# Side-chain swaps in a nanobody designed against a phage Cro protein

The target is the DNA-binding transcriptional regulator Cro from an uncultured Caudovirales phage.

Target sequence, possibly a single domain: MKIAQAEAHFGNRRKLAEALGITSQAVSQWAKRGQIPEGMAYKLEVITGGALKVNPIDYIPVAQMVAEIVPQQ

Starting nanobody, numbered sequentially along the chain: QVQLVETGGGLVQAGGSLRLSCAASGSTSSIEEMGWFRQAPGKEREFVATIYWSDGNTYYADSVKGRFTISRDNGKNMVYLQMHSLKPEDTAIYYCAALVPRGPLPEDLGIYWGQGTQVTVSS

Predicted complex (target, then binder):
């Protein structure tokens, strides 16, 4: 999931932060970086019962992606 | 660094039971949550069950509710998945996971994975 999708699920950034037990400022830093920390993304998948899902491709290091390009479905 | 080792996988008949164990070692004092994910052939890895380390709250995927029970061992970094009423669709590699801060900011949460243990449910 992306930050905007997670915010929409909970209604706003403040409610997302409250669901995770963190500050709205922490969520704002994630938005600035463009990515939810990997563990937090999986935590969101868990607490939402899978309504938000982690896309594992979002967390593959760029160097690994370039080195392991194999056509797959 | 946290290392996770799963045990207890194997072959079982439909309707049977199996218990998975996961041992965490290394820098384990900051673990916030542990649990199980699974990946069937040709499918995405999916959430199964987790347990929150501070208060013991548990979460289950709808597909396993009432059949699987997650628990932890007090004073040890051990997590268990008790599986009952197993079905062929439960066949997967089961991965232990641990959610741990990766730096000084607790919200900068990372995840560690075990190597997985195969569970095969035959009809």
């Amino acid at each position: 999931m992306k930050i905007a999708q997670a915010e929409a699920h909970f209604g706003n950034r403040r409610k997302l932060a409250e669901a995770l037990g963190i500050t709205s400022q922490a969520v704002s830093q994630w938005a600035k970086r463009g990515q939810i920390p990997e563990g937090m993304a999986y935590k969101l998948e868990v607490i939402t019962g899978g309504a938000l899902k982690v896309n594992p491709i979002d967390y593959i290091p760029v160097a690994q992606m370039v080195a392991e390009i194999v056509p797959q479905q | 660094q946290v290392q996770l080792v799963e045990t207890g996988g194997g072959l079982v008949q439909a309707g049977g039971s199996l218990r998975l164990s996961c041992a965490a070692s290394g820098s384990t004092s900051s673990i916030e949550e542990m649990g199980w994910f699974r990946q069937a052939p040709g499918k995405e890895r999916e959430f199964v069950a987790t347990i929150y380390w501070s208060d013991g709250n548990t979460y289950y995927a709808d597909s396993v509710k009432g059949r699987f029970t997650i628990s932890r061992d007090n004073g040890k970094n051990m997590v268990y998945l008790q599986m009952h009423s197993l079905k062929p669709e439960d066949t997967a590699i089961y991965y232990c996971a641990a959610l741990v801060p990766r730096g000084p900011l607790p919200e900068d949460l990372g995840i560690y994975w075990g190597q997985g243990t195969q569970v095969t449910v035959s009809s």

Every structure and outcome here comes from computed predictions of the interface, with no affinity measured.

## 1. Tyr59 to Met and Leu109 to Pro

Swapping the nanobody's Tyr59 to Met and Leu109 to Pro is predicted to be severely damaging. In the starting design, Tyr59 in CDR2 rests against the target's Val46 and Ile47. Leu109 in CDR3 covers the target's Gly39 and Met40 and makes a backbone hydrogen bond with Gly39. Proline restricts the backbone and lacks an amide hydrogen, so it may disturb that fit, although the variant cannot be placed reliably enough to tell.

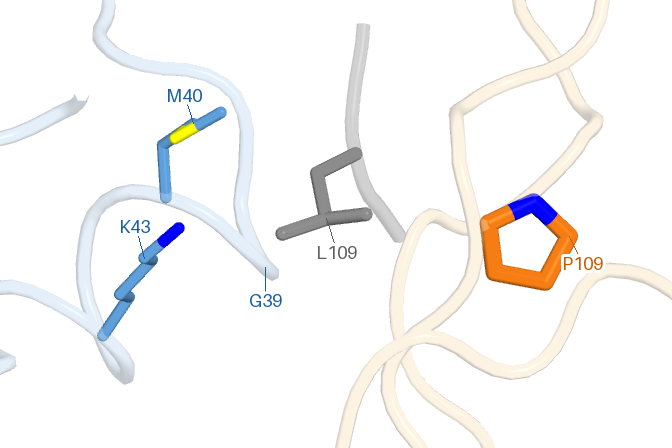
Leu109 to Pro, overlaid on the earlier pose, with the old side chain gray, the new one orange and the target's Gly39, Met40 and Lys43 blue. In every panel, a dashed line is a polar contact in that particular model; some don't hold up in repeat predictions, and the text doesn't count them.

## 2. Leu109 to Tyr and Ile111 to Arg

Changing Leu109 to Tyr and Ile111 to Arg, both in CDR3, is also predicted to be very damaging. Ile111 originally lies against the target's Glu38 and Tyr42. Arginine might pair with that glutamate, but no dependable pose emerges. Replacing two compact hydrophobic side chains with larger, more polar ones may spoil the loop's fit.

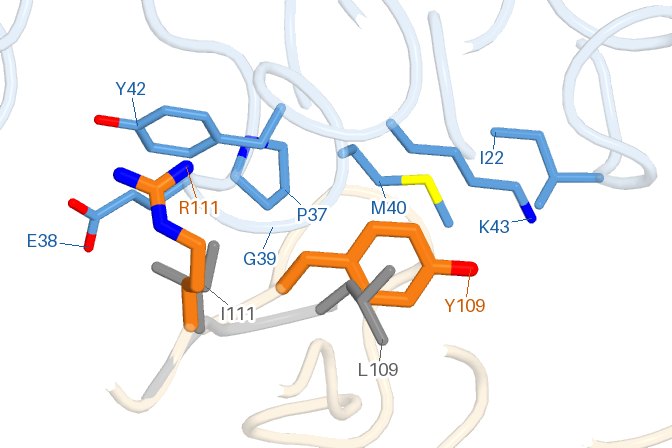
Ile111 to Arg and Leu109 to Tyr, overlaid on the earlier pose, near the target's Glu38, Gly39, Met40 and Tyr42.

## 3. Asp108 to Tyr and Leu109 to Asn

The prediction for Asp108 to Tyr with Leu109 to Asn is severe damage. Asp108 in CDR3 only grazes the target's Pro37 to begin with. Asparagine is close to leucine in size, but its polar amide is probably a poor partner for the target's Met40. The variant's position on the target is uncertain.

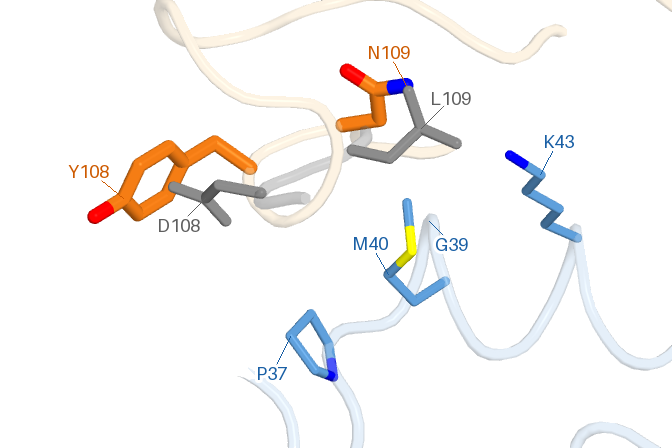
Asp108 to Tyr and Leu109 to Asn beside the target's Pro37, Gly39 and Met40.

## 4. Glu107 to Phe and Leu109 to Ile

Glu107 to Phe, paired with Leu109 to Ile, is predicted to be highly damaging. Glu107 in CDR3 sits against the target's Ile22 and Ala26, nonpolar neighbors that could in principle suit a ring. Isoleucine keeps leucine's hydrophobicity but branches nearer the backbone. Since no reliable pose forms, hydrophobic character alone seems insufficient in this loop.

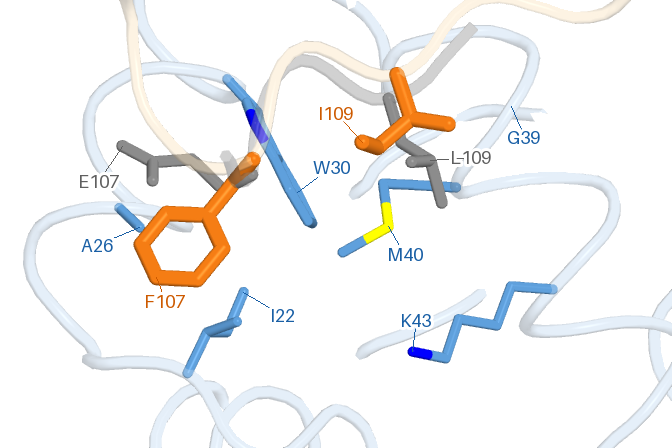
Glu107 to Phe and Leu109 to Ile with the target's Ile22, Ala26, Gly39 and Met40.

## 5. Glu33 to Gln and Leu109 to Trp

A variant carrying Glu33 to Gln and Leu109 to Trp is predicted to be severely damaging. Glu33 in CDR1 brushes the target's Lys43 and Val46, and glutamine removes its charge while keeping its shape. Tryptophan is the more drastic swap and may be too bulky over the target's Gly39, but without a trustworthy pose this remains a guess.

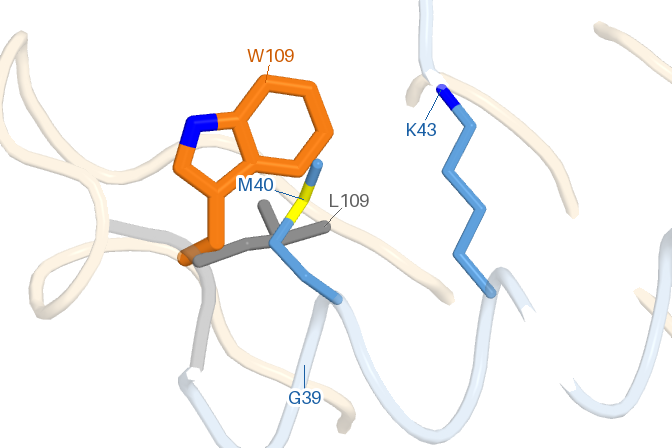
Leu109 to Trp next to the target's Gly39, Met40 and Lys43.

## 6. Thr50 to Ser and Leu109 to Tyr

Thr50 to Ser together with Leu109 to Tyr is predicted to be very damaging. This time the new contacts can be read. Serine lacks threonine's methyl group, and CDR2's close contact with the target's Val46 at this position fades to a touch. Tyr109 covers the target's Gly39, Met40 and Lys43, but the backbone hydrogen bond is gone.

The nanobody's Leu99 also leaves Gly39, while its Glu107 shifts from the target's Ile22 and Ala26 to Pro37. The larger ring may be displacing the rest of CDR3.

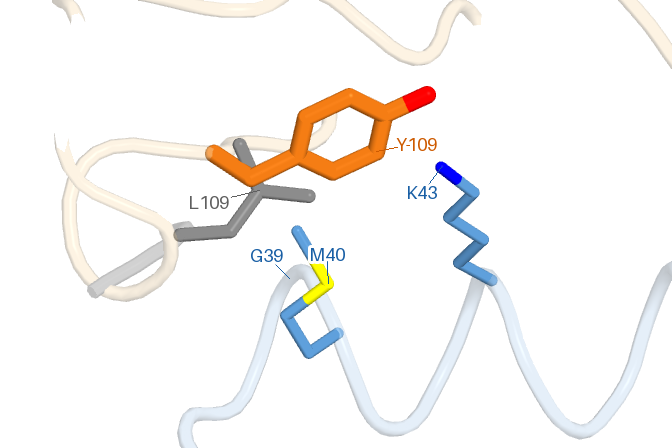
Leu109 to Tyr against the target's Gly39, Met40 and Lys43.

## 7. Tyr59 to Leu and Glu107 to Arg

For Tyr59 to Leu with Glu107 to Arg, the predicted effect is highly damaging. Leucine removes the ring that meets the target's Val46 and Ile47, and arginine puts a longer, oppositely charged side chain near its Ile22 and Ala26. No convincing pose remains, so keeping the nanobody's Leu109 does not by itself preserve the modelled complex.

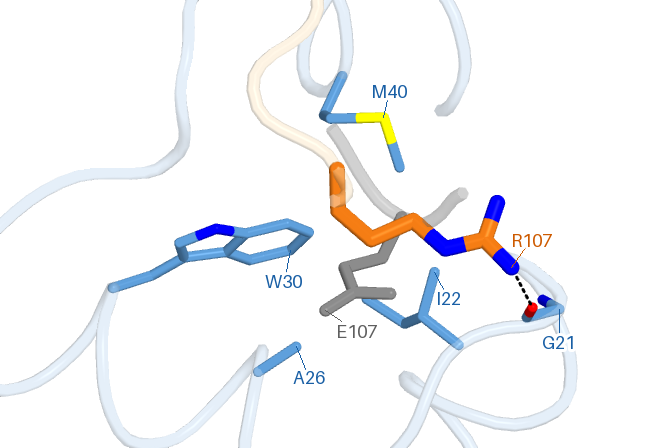
Glu107 to Arg near the target's Ile22, Ala26, Trp30 and Met40.

## 8. Asp108 to Ile and Leu109 to Phe

Replacing Asp108 with Ile and Leu109 with Phe is predicted to be severely damaging. The swaps add hydrophobic surface facing the target's Pro37, Gly39 and Met40, yet the nanobody finds no clear placement. Phenylalanine lacks tyrosine's hydroxyl, which hints that the trouble with rings at position 109 is shape, though the loss of Asp108 could also be responsible.

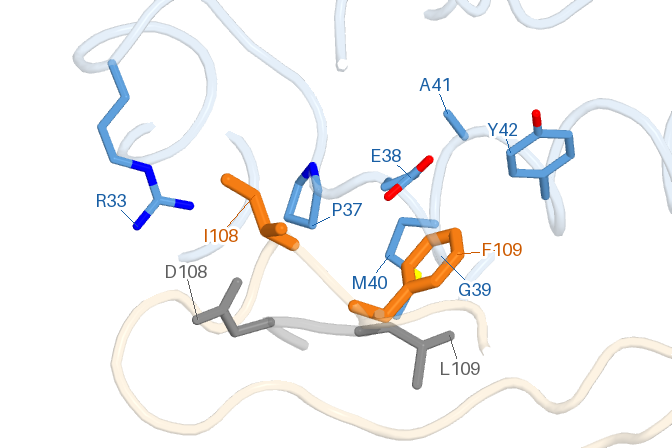
Leu109 to Phe and Asp108 to Ile, overlaid on the earlier pose, by the target's Pro37, Glu38, Gly39 and Met40.

## 9. Glu33 to Asp and Leu109 to Arg

Glu33 to Asp combined with Leu109 to Arg is predicted to be very damaging. Aspartate merely shortens a side chain that has little contact with the target. Arginine brings positive charge to the target's nonpolar Met40 and close to its Lys43, making it the likelier culprit, but the pose is too uncertain to confirm this.

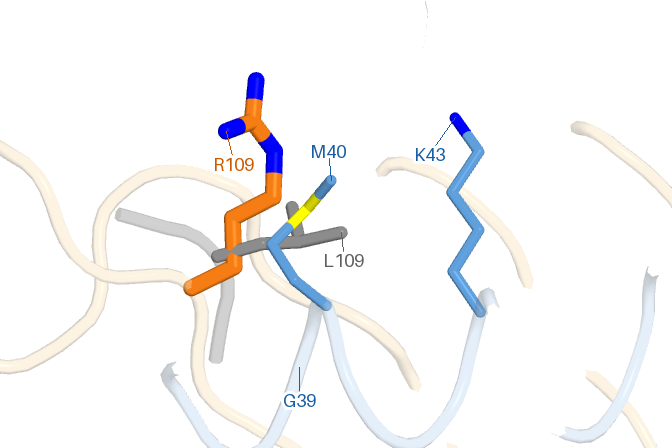
Leu109 to Arg alongside the target's Gly39, Met40 and Lys43.

## 10. Leu109 to Val and Gly110 to Trp

Severe damage is the prediction for Leu109 to Val with Gly110 to Trp. Gly110 in CDR3 originally skims the target's Gly39, and two glycines allow chains to approach closely. Tryptophan may block that approach, while valine has less reach toward the target's Met40 than leucine. The variant has no settled pose.

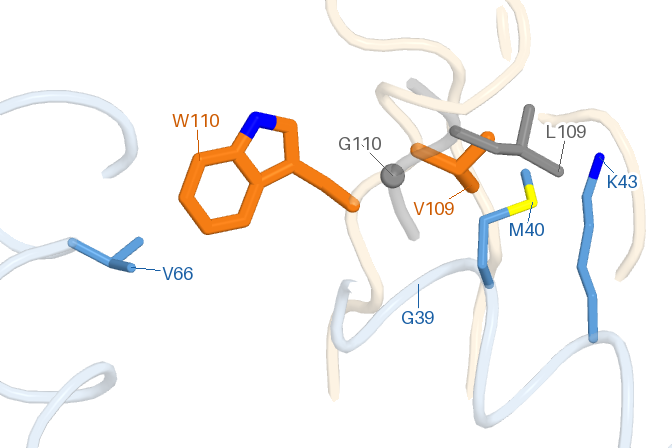
Leu109 to Val and Gly110 to Trp near the target's Gly39, Met40, Lys43 and Val66.

## 11. Glu33 to Lys and Gly110 to His

Swapping Glu33 to Lys and Gly110 to His is predicted to be highly damaging, and again the pose is unreliable. Lysine could repel the target's Lys43, and histidine could crowd its Gly39. None of the variants so far is kept, so the starting nanobody remains the best design so far.

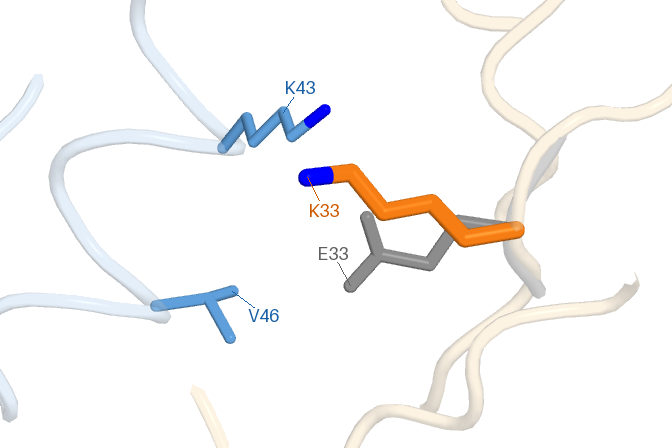
Glu33 to Lys, overlaid on the earlier pose, beside the target's Lys43 and Val46.

## 12. Pro106 to Arg and Leu109 to Phe

Pro106 to Arg with Leu109 to Phe is predicted to be severely damaging. Pro106 makes only a glancing contact with the target's Met40, but its rigidity may help shape CDR3. No credible pose is found. Phe109 has now fared badly with two different partners, which raises suspicion of the ring without isolating its effect.

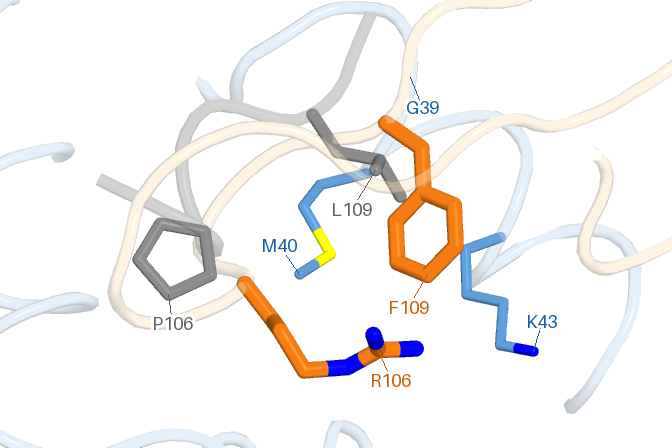
Pro106 to Arg and Leu109 to Phe with the target's Gly39, Met40 and Lys43.

## 13. Glu33 to Leu and Arg102 to Leu

Changing both Glu33 and Arg102 to Leu is predicted to be advantageous, and this variant becomes the best design so far. Leu33 keeps a light touch on the target's Val46 and loses the one on Lys43. Position 102 in CDR3 has no consistent target contact before or after.

Elsewhere, the nanobody's Leu99 gains contact with the target's Tyr42, its Glu107 leaves the target's Ile22, and Leu109 loses its backbone hydrogen bond with Gly39. That bond therefore appears dispensable. Removing two charges may let the loops settle differently, but neither swap can be credited alone.

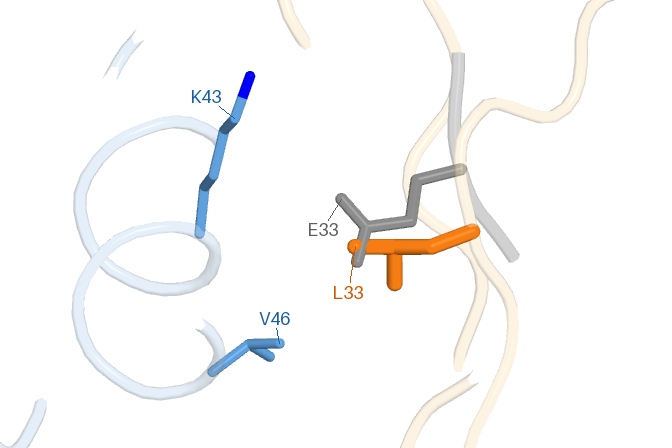
Glu33 to Leu near the target's Lys43 and Val46.

## 14. Ser29 to Phe and Leu33 to Phe

In CDR1, Ser29 to Phe with Leu33 to Phe is predicted to be tolerated, with essentially no change, and is not carried forward. Position 29 has no lasting target contact in either form. Phe33 presses on the target's Val46 more fully than leucine does, but the nanobody's Leu99 loses the target's Tyr42 and its Leu109 loses Lys43. The gain and losses may cancel.

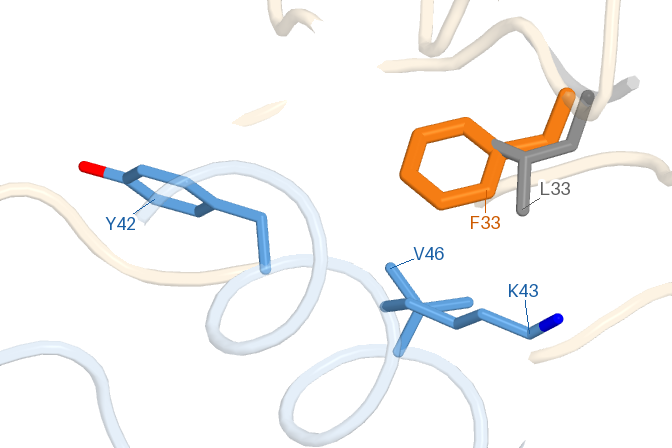
Leu33 to Phe with the target's Tyr42, Lys43 and Val46.

## 15. Ser29 to Phe and Tyr59 to Asp

Ser29 to Phe, this time with Tyr59 to Asp, is predicted to be advantageous, and both swaps join Leu33 and Leu102 in the best design so far. Phe29 still makes no regular contact. Asp59 only brushes the target's Val46 and Ile47, where tyrosine lay firmly, while the framework's Phe47 gains contact with the target's Gly50.

Aspartate is an unlikely match for that hydrophobic patch. Its small size may let the framework sit closer, but the contacts do not fully explain the improvement, and Phe29 may contribute.

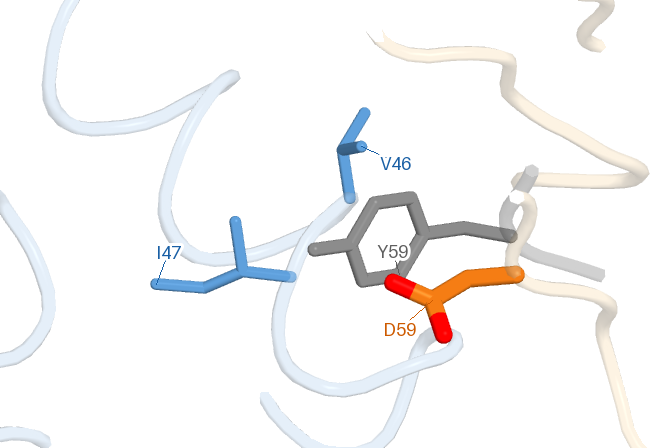
Tyr59 to Asp beside the target's Val46 and Ile47.

## 16. Tyr52 to Val and Leu109 to Tyr

The pairing of Tyr52 to Val and Leu109 to Tyr is predicted to be very damaging and is dropped. Tyr52 in CDR2 leans on the target's Ile47, and the shorter valine loses that contact. Tyr109 meets the same target residues as leucine, Gly39, Met40 and Lys43, but the nanobody's Glu107 comes away from Met40. As in variant 6, the ring may disturb its neighbors, and again a CDR2 contact weakens alongside it.

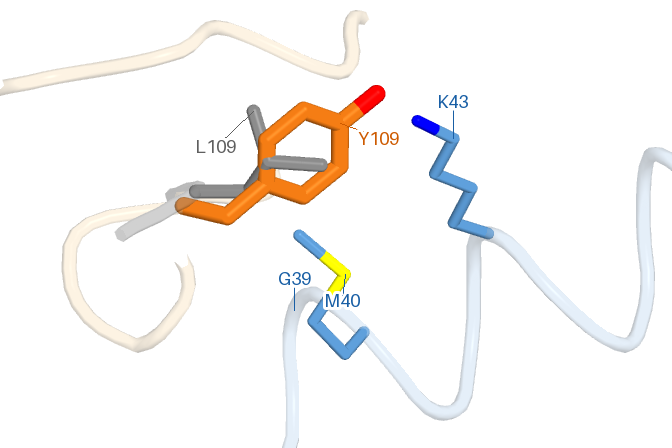
Leu109 to Tyr facing the target's Gly39, Met40 and Lys43.

## 17. Tyr52 to Phe and Asp59 to Val

Tyr52 to Phe with Asp59 to Val is predicted to be advantageous, giving a new best design so far. Phe52 keeps a ring against the target's Ile47. Val59 lightly touches the target's Val46 and Ile47, and now Gly49 too. The framework's Phe47 loses a backbone hydrogen bond to the target's Glu45. Both swaps remove polar groups beside a hydrophobic patch, which plausibly lowers the cost of excluding water there.

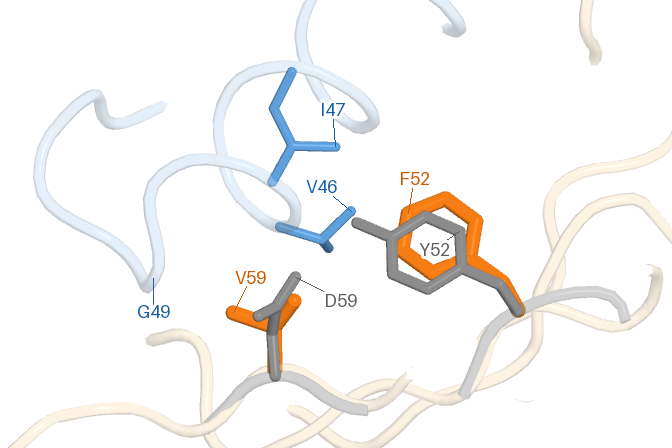
Tyr52 to Phe and Asp59 to Val by the target's Val46, Ile47 and Gly49.

## 18. Leu33 to Ala and Phe52 to Tyr

Leu33 to Ala with Phe52 back to Tyr is predicted to be tolerated, making no clear difference, so neither is kept. Ala33 no longer reaches the target's Val46, and Tyr52 only skims its Lys43, Val46 and Ile47. The nanobody's Leu99 loses the target's Gly39 and Tyr42, while its Phe47 regains the hydrogen bond to Glu45, perhaps compensating. Neither Leu33 nor Phe52 appears essential.

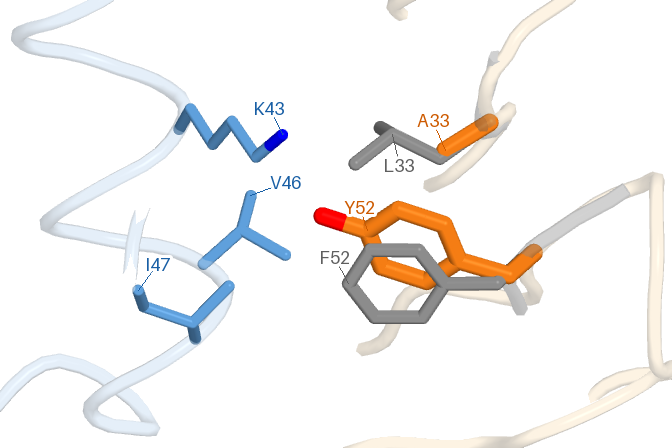
Phe52 to Tyr and Leu33 to Ala near the target's Lys43, Val46 and Ile47.

## The final design and what this target favors

Variant 17 is the overall best, carrying Phe29, Leu33, Phe52, Val59 and Leu102. Its modelled interface is confident, and it is predicted to be a large improvement on the start.

Final sequence: QVQLVETGGGLVQAGGSLRLSCAASGSTFSIELMGWFRQAPGKEREFVATIFWSDGNTVYADSVKGRFTISRDNGKNMVYLQMHSLKPEDTAIYYCAALVPLGPLPEDLGIYWGQGTQVTVSS

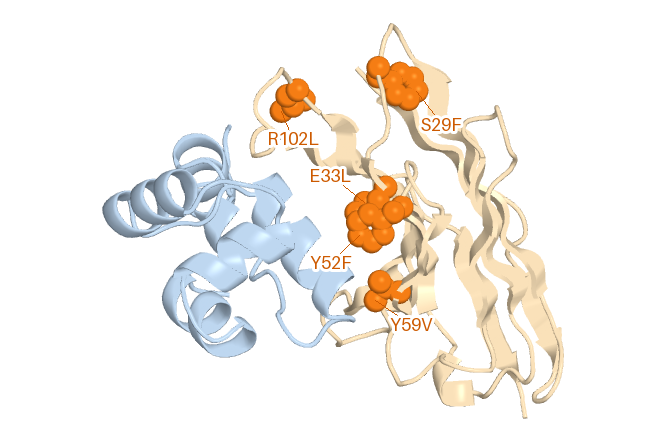
The final complex, with the target pale blue, the nanobody pale orange and the side chains that differ from the start as orange spheres.

The predictions favor hydrophobic coverage of the target's helical stretch from Glu38 to Ile47. The target's Tyr42 is met by the nanobody's framework residues Phe37 and Trp113 and by Leu99 and Ile111 of CDR3. Its Val46 is covered by the nanobody's Phe37, Phe47 and Thr50. The nanobody's Glu32 adds a salt bridge to the target's Lys43, and its Pro106 and Glu107 rest on the target's Ile22 and Met40, respectively. Glu32, Leu99 and the framework contacts are never varied, so their importance is inferred from the structure.

On the nanobody, the predictions favor leucine at 109, over the target's Gly39, Met40 and Lys43. Every replacement, whether aromatic, polar, charged, differently branched or proline, appears in a severely damaging variant, though always with a second swap. They also favor a ring at 52 near the target's Ile47 and a small side chain at 59, with valine in the best design. Position 33 accepts nonpolar residues of several sizes. Bulk at 110, positive charge at 33, 107 or 111, and other changes across 106 to 111 are best avoided on this evidence. Overall, the predictions favor preserving that stretch of CDR3 and refining the positions around it.